# Mutants of an antibody Fv against a glutaredoxin domain-containing protein

The target is a glutaredoxin domain-containing protein from Negativicutes.

Target sequence: MKKITVLYMDGCPYCRNAARAMDELEKAYSAYEAVPVEWIEETREGEKAQAFAKEYYYVPSMFVDGAKLYEAKPGESYEECKRCVEAVFQAAVD

Starting Fv, with the heavy and light chains each numbered sequentially: VH: QVQLQQSGPRLVRPSQTLSLTCAISGDSVTGSHVAWSWIRQSPSRGLEWLGRTIYRRIWADDYAVSVKSRITVNPDTSRNQFTLQLNSVTPEDTALYYCAREPQPDGNYTFYFDYWGQGTLVTVSS VL: QSALTQPASVSGSPGQSITISCTGTSSDEGYMDLVSWYQQHPDKAPKVLLYEASKRPSGVSSRFSGSKSGNTASLTISGLQAEDQADYHCSSVTSDGLVVFGGGTKLTVL

Predicted structure:
Amino acid sequence: MKKITVLYMDGCPYCRNAARAMDELEKAYSAYEAVPVEWIEETREGEKAQAFAKEYYYVPSMFVDGAKLYEAKPGESYEECKRCVEAVFQAAVD
Amino acid sequence: QVQLQQSGPRLVRPSQTLSLTCAISGDSVTGSHVAWSWIRQSPSRGLEWLGRTIYRRIWADDYAVSVKSRITVNPDTSRNQFTLQLNSVTPEDTALYYCAREPQPDGNYTFYFDYWGQGTLVTVSS
Amino acid sequence: QSALTQPASVSGSPGQSITISCTGTSSDEGYMDLVSWYQQHPDKAPKVLLYEASKRPSGVSSRFSGSKSGNTASLTISGLQAEDQADYHCSSVTSDGLVVFGGGTKLTVL
């Protein structure tokens, strides 16, 4: 299984939705709970975030093996967020 | 206090490039979580957002589909300003052009314009 | 991209409340939380009144309020005054972050 890397910002409502979706999915499926997840706050951890700077625009953005698999879109619903986050988990367990 | 001061030619010939400048005071073009936009207004189309530039560790741009093939929004950090370039203009590009500040604080993408330039009426004709 | 529909004109008398609608398509319900409203007097740049459907920037009168229901956002002006006579514009955003404006509403104060 592969690590999920999440670029985020404190106070971001889309980041809060993604965190909630991850928690719900981890509780529903033990395979997802086992996936390692690294959260990088783009302001406080700017040096770590710089490695991704050309690859994302919106937060949260989620990467597996250097590939961006999810980036939040303005106005997206919680259900759209959760569906996308599940696809990221699927890629990480495969 | 943020102020946006526009400059540029008011008459442009068809097929030429329209270029406008927006000088910023009271803020920085590289300001965190602030985008810088161009908007135009005409009687037939009303207000029409054209594009933005934003600095978030790198420069990123978004452009309206209607002008995407012809537009560039360029920051100038040394002069604290940003420019609009619109190539291959036609009389349909005749409009009142505004620059505007677009705050996007704390990753909450709000997409509103709190400060506007004074407007520049650009006529495209032979 | 979404189209935003506003009535072309509305009118009211001093002291009344009036409401201006801004309607997207049914697929736009989430994006109606990102609606902004602008007041524009003749020969002036637009001035923001509301953002995120109902939030009022500092310095904007509490007579301006906003709401959203389904795919429709509404601007309400209470205690109508002669200086409220202006054009009113709504805007929202596509999922790709592209801004869209409504066609505008002319408010006449009778």
């Amino acid at each position: 299984m592969k690590k999920i890397t999440v670029l985020y910002m404190d106070g971001c409502p889309y980041c809060r939705n993604a965190a909630r979706a991850m928690d719900e999915l981890e509780k529903a499926y033990s395979a997802y709970e086992a996936v390692p997840v690294e959260w990088i706050e783009e302001t406080r951890e700017g040096e770590k975030a710089q490695a991704f700077a050309k690859e994302y625009y919106y937060v949260p953005s989620m990467f597996v093996d250097g590939a961006k698999l999810y980036e939040a879109k303005p106005g997206e619903s919680y259900e759209e967020c959760k569906r996308c986050v599940e696809a990221v988990f699927q890629a990480a367990v495969d | 206090q943020v102020q946006l001061q526009q400059s540029g030619p008011r008459l442009v010939r068809p097929s030429q490039t329209l270029s406008l400048t927006c000088a910023i005071s009271g803020d920085s073009v590289t300001g965190s979580h602030v985008a810088w936009s161009w908007i135009r207004q005409s009687p037939s189309r009303g207000l029409e957002w054209l594009g933005r530039t934003i600095y978030r560790r790198i420069w990123a741009d978004d452009y309206a589909v209607s002008v995407k093939s012809r537009i560039t929004v360029n920051p100038d950090t040394s002069r604290n300003q940003f420019t609009l370039q619109l190539n291959s203009v036609t009389p349909e590009d005749t409009a009142l052009y505004y620059c505007a500040r677009e705050p996007q604080p704390d990753g909450n993408y709000t997409f509103y314009f709190d400060y506007w330039g004074q407007g520049t009426l650009v006529t495209v004709s032979s | 991209q979404s189209a935003l529909t506003q009535p072309a004109s509305v009118s009211g008398s001093p002291g009344q409340s009036i409401t201006i609608s801004c309607t997207g398509t049914s697929s736009d319900e989430g994006y109606m939380d990102l609606v902004s409203w602008y007041q524009q007097h003749p020969d002036k740049a637009p001035k923001v009144l509301l953002y995120e459907a109902s939030k009022r920037p500092s310095g904007v009168s509490s007579r301006f309020s906003g709401s959203k229901s389904g795919n429709t956002a509404s601007l309400t002006i209470s205690g109508l005054q002669a200086e409220d006579q202006a054009d009113y514009h709504c805007s929202s955003v596509t999922s790709d972050g592209l801004v869209v404006f409504g066609g505008g509403t002319k408010l006449t104060v009778l």

All structures and outcomes here are computed predictions, untested by experiment.

## Heavy R57L

Heavy R57, in CDR-H2, forms a salt bridge with target E42 and lies against Y56. Is leucine predicted to enhance affinity, reduce it or leave it unchanged?

It greatly enhances predicted affinity, and this mutant becomes the template. Leucine touches target E42, Y56 and the helical A49 and A53, while its backbone hydrogen-bonds to Q50. Nonpolar packing against the helix apparently outweighs the salt bridge.

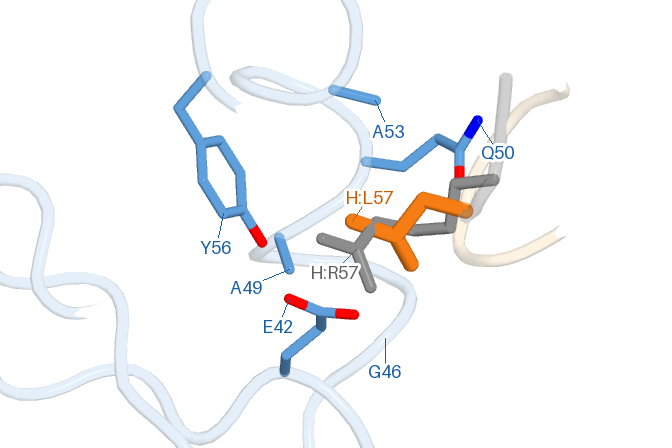
Heavy R57L, with the old side chain gray, the new one orange and target residues, including E42, A49 and A53, blue. These views use one predicted model apiece and draw its polar contacts as dashes; a bond that most other predictions lack is treated as absent in the text.

## Heavy A60K

Heavy A60, in CDR-H2, rests against target Y57. Is binding preserved, improved or reduced with lysine?

Predicted binding improves, and the mutation joins the template. Lysine keeps that contact and hydrogen-bonds to the backbone of target A53 and Y56, so its reach probably helps. Elsewhere, the light G97 backbone gains a hydrogen bond to target Y58, and heavy L57 leaves target Y56.

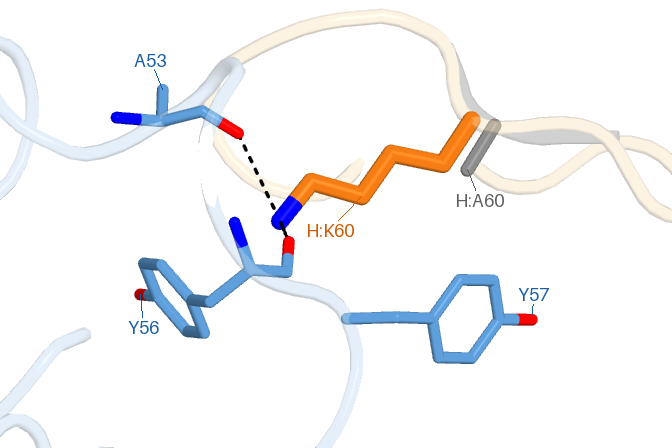
Heavy A60K with target A53, Y56 and Y57.

## Heavy H33Y

Heavy H33, in CDR-H1, grazes target M9 and T43. Can you tell whether tyrosine improves affinity?

Predicted affinity holds steady, and the template stays. Tyrosine only brushes target T43, apparently too little contact to matter.

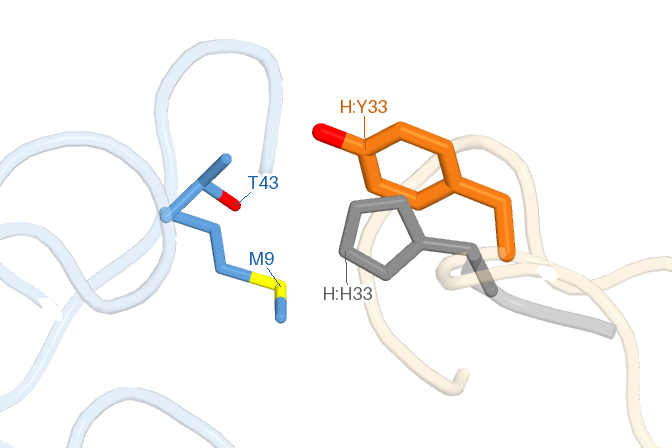
Heavy H33Y with target M9 and T43.

## Heavy L57Y

Heavy L57 sits against target E42, A49, Q50 and A53. Does the tyrosine mutant bind more tightly than the template?

No, it is predicted to bind less tightly, so leucine stays. Tyrosine hydrogen-bonds to the target E42 backbone and touches E42, G46 and Q50, but loses both alanines and the backbone bond to Q50. The ring probably fits this helix less well.

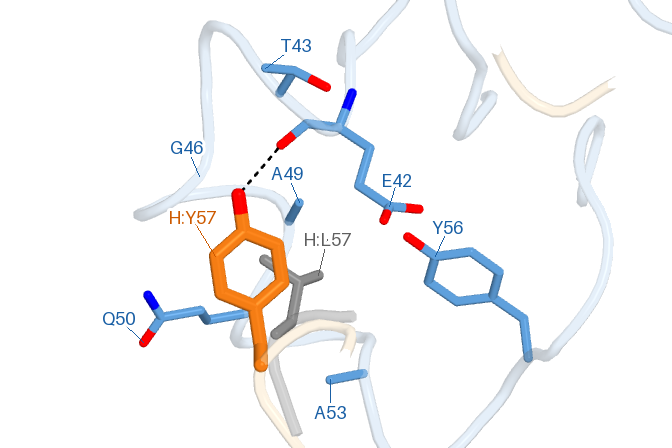
Heavy L57Y with target E42, G46, A49, Q50 and A53.

## Light Y31G

Light Y31, in CDR-L1, contacts target P74 and G75. Should the glycine mutant be considered a downgrade?

No, it is modelled as a lateral move and is not kept. Glycine makes no lasting target contact, and light G97 loses its bond to target Y58. The tyrosine ring seems to bring little net benefit.

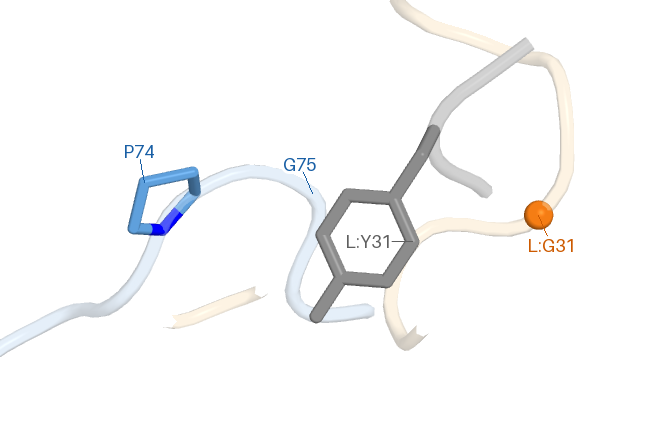
Light Y31G with target P74 and G75.

## Heavy N108M

Heavy N108, in CDR-H3, leans on target P13. Is methionine affinity-enhancing, affinity-reducing or affinity-neutral?

It is predicted to be neutral, leaving the template unchanged. Methionine also touches target P13, which may be all this position needs. Contacts lapse between light Y31 and target P74, and between light G97 and target Y58.

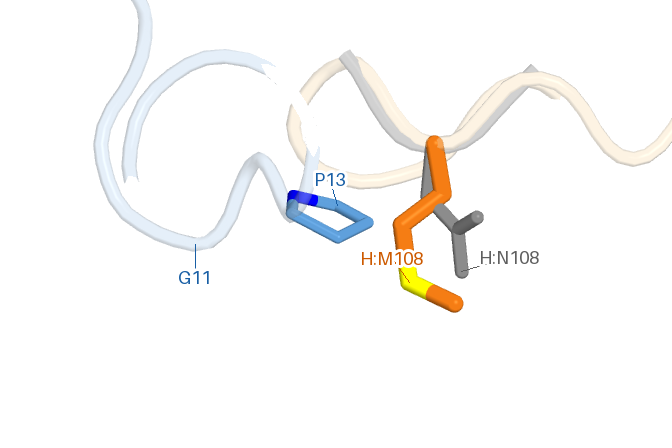
Heavy N108M with target G11 and P13.

## Heavy Y109E

Heavy Y109, in CDR-H3, contacts target Y14 and Y58 and hydrogen-bonds to the V59 backbone. Does glutamate preserve, improve or reduce binding?

It reduces predicted binding, so tyrosine stays. Glutamate retains only target Y14. Heavy N108 takes over the other two contacts, but probably cannot replace an aromatic ring among the target's tyrosines.

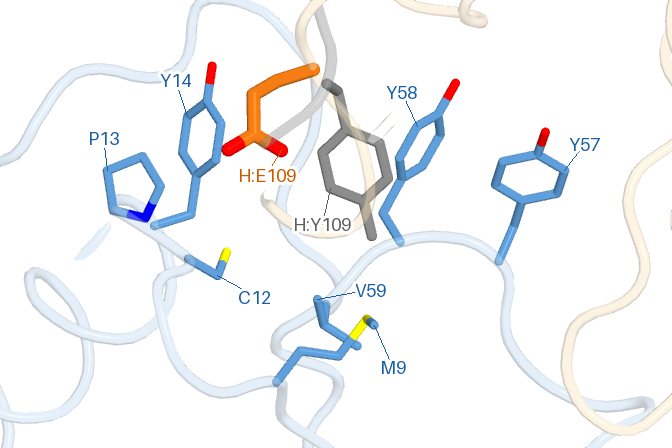
Heavy Y109E with target Y14, Y58 and V59.

## Light T94I

Light T94, in CDR-L3, only just reaches target P74. Would isoleucine improve affinity?

No, computed affinity drops, and threonine is retained. Isoleucine has no consistent target contact, while heavy Y109 gains one with target P74. These contacts do not explain the decline.

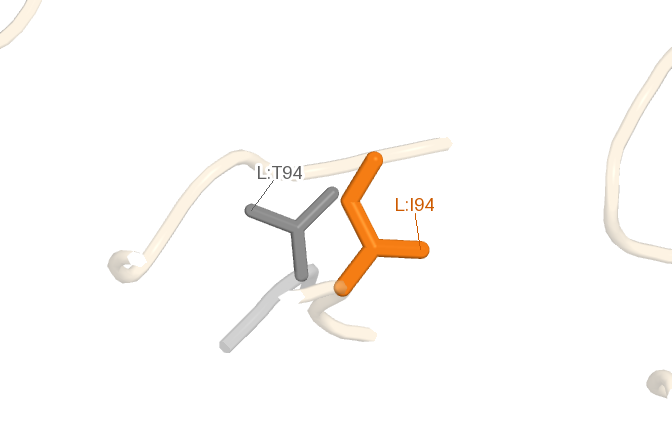
Light T94I, with no target residue near enough to draw.

## Heavy R56W

Heavy R56, in CDR-H2, touches target M9, forms a salt bridge with E42 and hydrogen-bonds to the Y57 backbone. Does tryptophan give tighter binding?

No, predicted binding is far weaker, and arginine stays. Tryptophan touches target M9 and E42 and hydrogen-bonds to E42, but lacks the salt bridge and backbone bond, the likely cause. Heavy L57, heavy K60 and light G97 each lose a contact too.

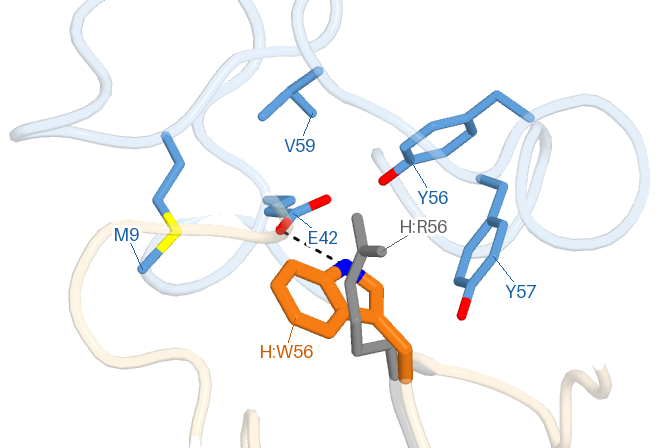
Heavy R56W with target M9, E42 and Y57.

## Heavy D106Y

Heavy D106, in CDR-H3, skims the target loop from M9 to C12. Is the tyrosine mutant a step down from the template?

No, it is a sideways step in the predictions and is not adopted. Tyrosine settles against target G11, heavy N108 gains target Y58, and light Y31 loses target P74. The negative charge appears dispensable.

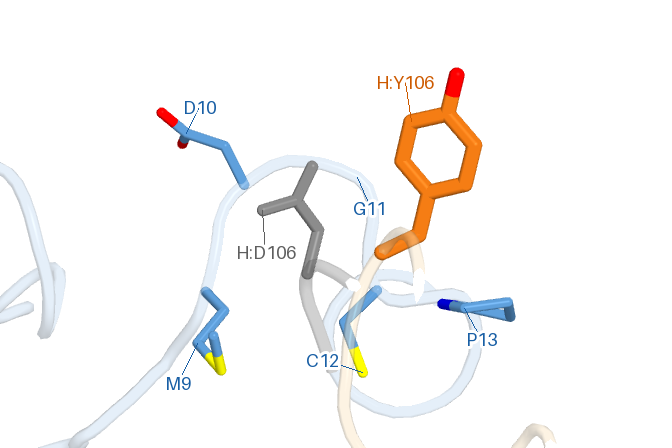
Heavy D106Y with target M9, D10, G11 and C12.

## Heavy R56L

Heavy R56 engages target M9, the E42 carboxylate and the Y57 backbone. How would you categorise leucine: affinity-enhancing, affinity-reducing or affinity-neutral?

It is predicted to be strongly affinity-reducing, so the template stands. Leucine touches only target Y57, and the backbones of light D96 and G97 lose their bonds to target Y58. A nonpolar side chain presumably cannot make up for arginine's charge and hydrogen bonding.

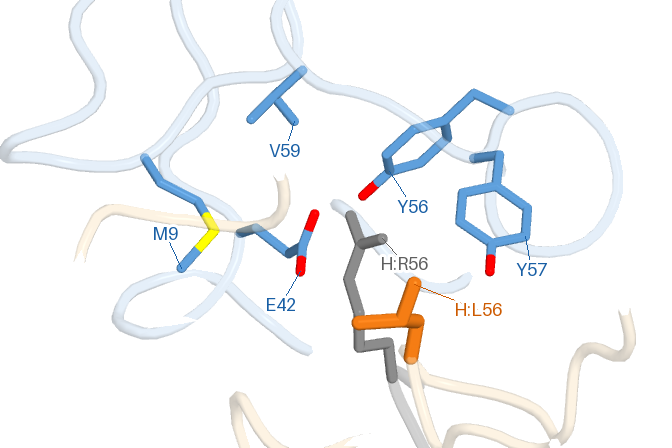
Heavy R56L with target M9, E42 and Y57.

## Light Y31L

Light Y31 lies against target P74 and G75. Is binding preserved, improved or reduced with leucine?

Modelled binding improves, and this mutant becomes the template. Leucine touches only target P74, and light G97 loses its bond to target Y58. It may suit the nonpolar proline ring better than tyrosine or glycine does, though the contacts alone do not explain the gain.

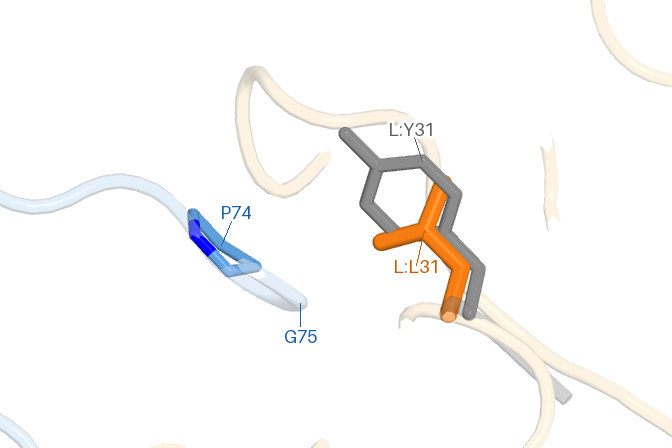
Light Y31L with target P74 and G75.

## Heavy R56Y

Heavy R56 contacts target M9, pairs with E42 and bonds to the Y57 backbone. Can you say whether tyrosine improves affinity?

Predicted affinity drops sharply, and arginine remains. Tyrosine merely grazes target M9 and E42, while heavy L57 loses its packing against target E42 and Q50. As with tryptophan and leucine, the missing salt bridge and backbone bond are the probable cause.

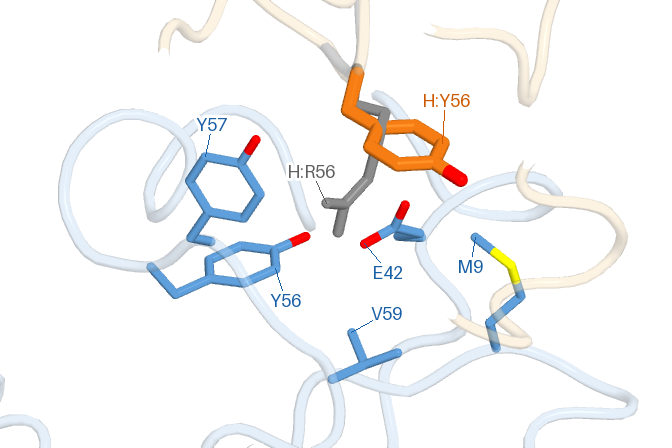
Heavy R56Y with target M9, E42 and Y57.

## Heavy L57R

Heavy L57 contacts target E42, A49, Q50 and A53. Does restoring arginine make binding tighter than the template's?

No, it is predicted to be less tight, so leucine stays. Arginine forms a salt bridge with target E42, touches A53 and Y56, and bonds to the backbone of Y56 and Y57, while several contacts shift elsewhere. Like tyrosine, it loses target A49 and the bond to Q50, suggesting that fit against the helix matters more than added polar bonds.

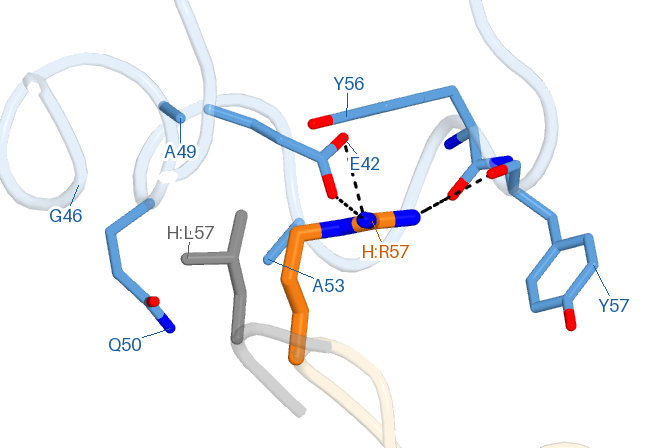
Heavy L57R with target E42, A49, Q50, A53, Y56 and Y57.

## Heavy N108H

Heavy N108 rests on target P13. Should histidine count as a downgrade?

No, predicted binding is about level, and the template keeps asparagine. Histidine retains the contact with target P13, as methionine does, which suggests a tolerant position.

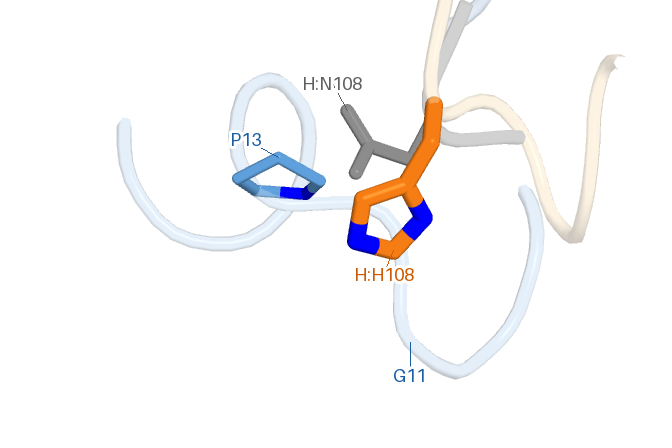
Heavy N108H with target G11 and P13.

## Light G97I

Light G97, in CDR-L3, makes glancing contact with target Y58 and P74. Does isoleucine enhance affinity, reduce it or have no effect?

It reduces predicted affinity, and glycine stays. Isoleucine contacts target Y57, Y58 and P74, but heavy K60 loses its bond to the target A53 backbone. The added bulk may disturb how the Fv sits.

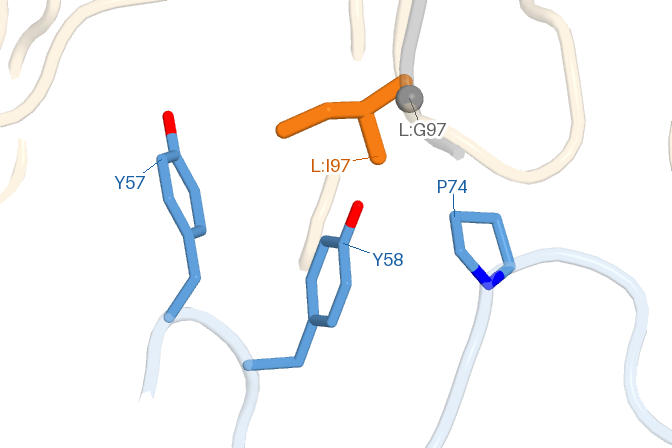
Light G97I with target Y57, Y58 and P74.

## Heavy R57L/A60K with light Y31L

This combination is the best overall, with a confidently modelled interface and far better predicted binding than the starting Fv.

Final sequence: VH: QVQLQQSGPRLVRPSQTLSLTCAISGDSVTGSHVAWSWIRQSPSRGLEWLGRTIYRLIWKDDYAVSVKSRITVNPDTSRNQFTLQLNSVTPEDTALYYCAREPQPDGNYTFYFDYWGQGTLVTVSS VL: QSALTQPASVSGSPGQSITISCTGTSSDEGLMDLVSWYQQHPDKAPKVLLYEASKRPSGVSSRFSGSKSGNTASLTISGLQAEDQADYHCSSVTSDGLVVFGGGTKLTVL

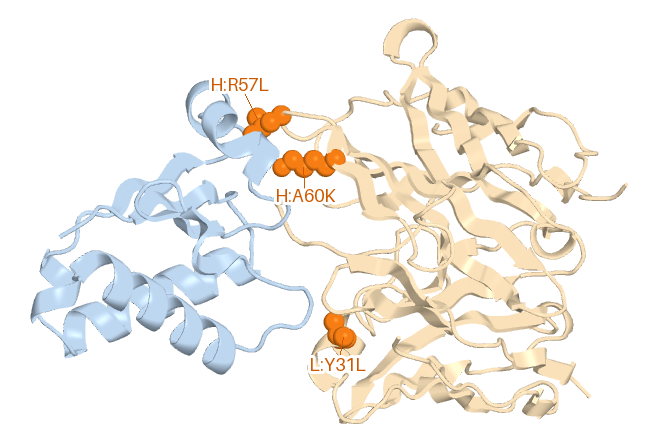
The final complex, with the target pale blue, the binder pale orange, and the heavy R57L/A60K and light Y31L side chains as orange spheres.

## What this target wants from a binder

In CDR-H2, the predictions favor arginine at heavy 56 for target E42 and the Y57 backbone, leucine at heavy 57 for the target helix around A49 and A53, and lysine at heavy 60 to reach the backbone of target A53 and Y56. They also favor tyrosine at heavy 109 against target Y14 and Y58, and leucine at light 31 beside target P74.

Heavy 33, 106 and 108 tolerate the mutations tried, without predicted gain. The predictions argue most strongly against aromatic or aliphatic replacements for heavy R56. They also disfavor tyrosine or arginine at heavy 57, glutamate at heavy 109, and isoleucine at light 94 or 97.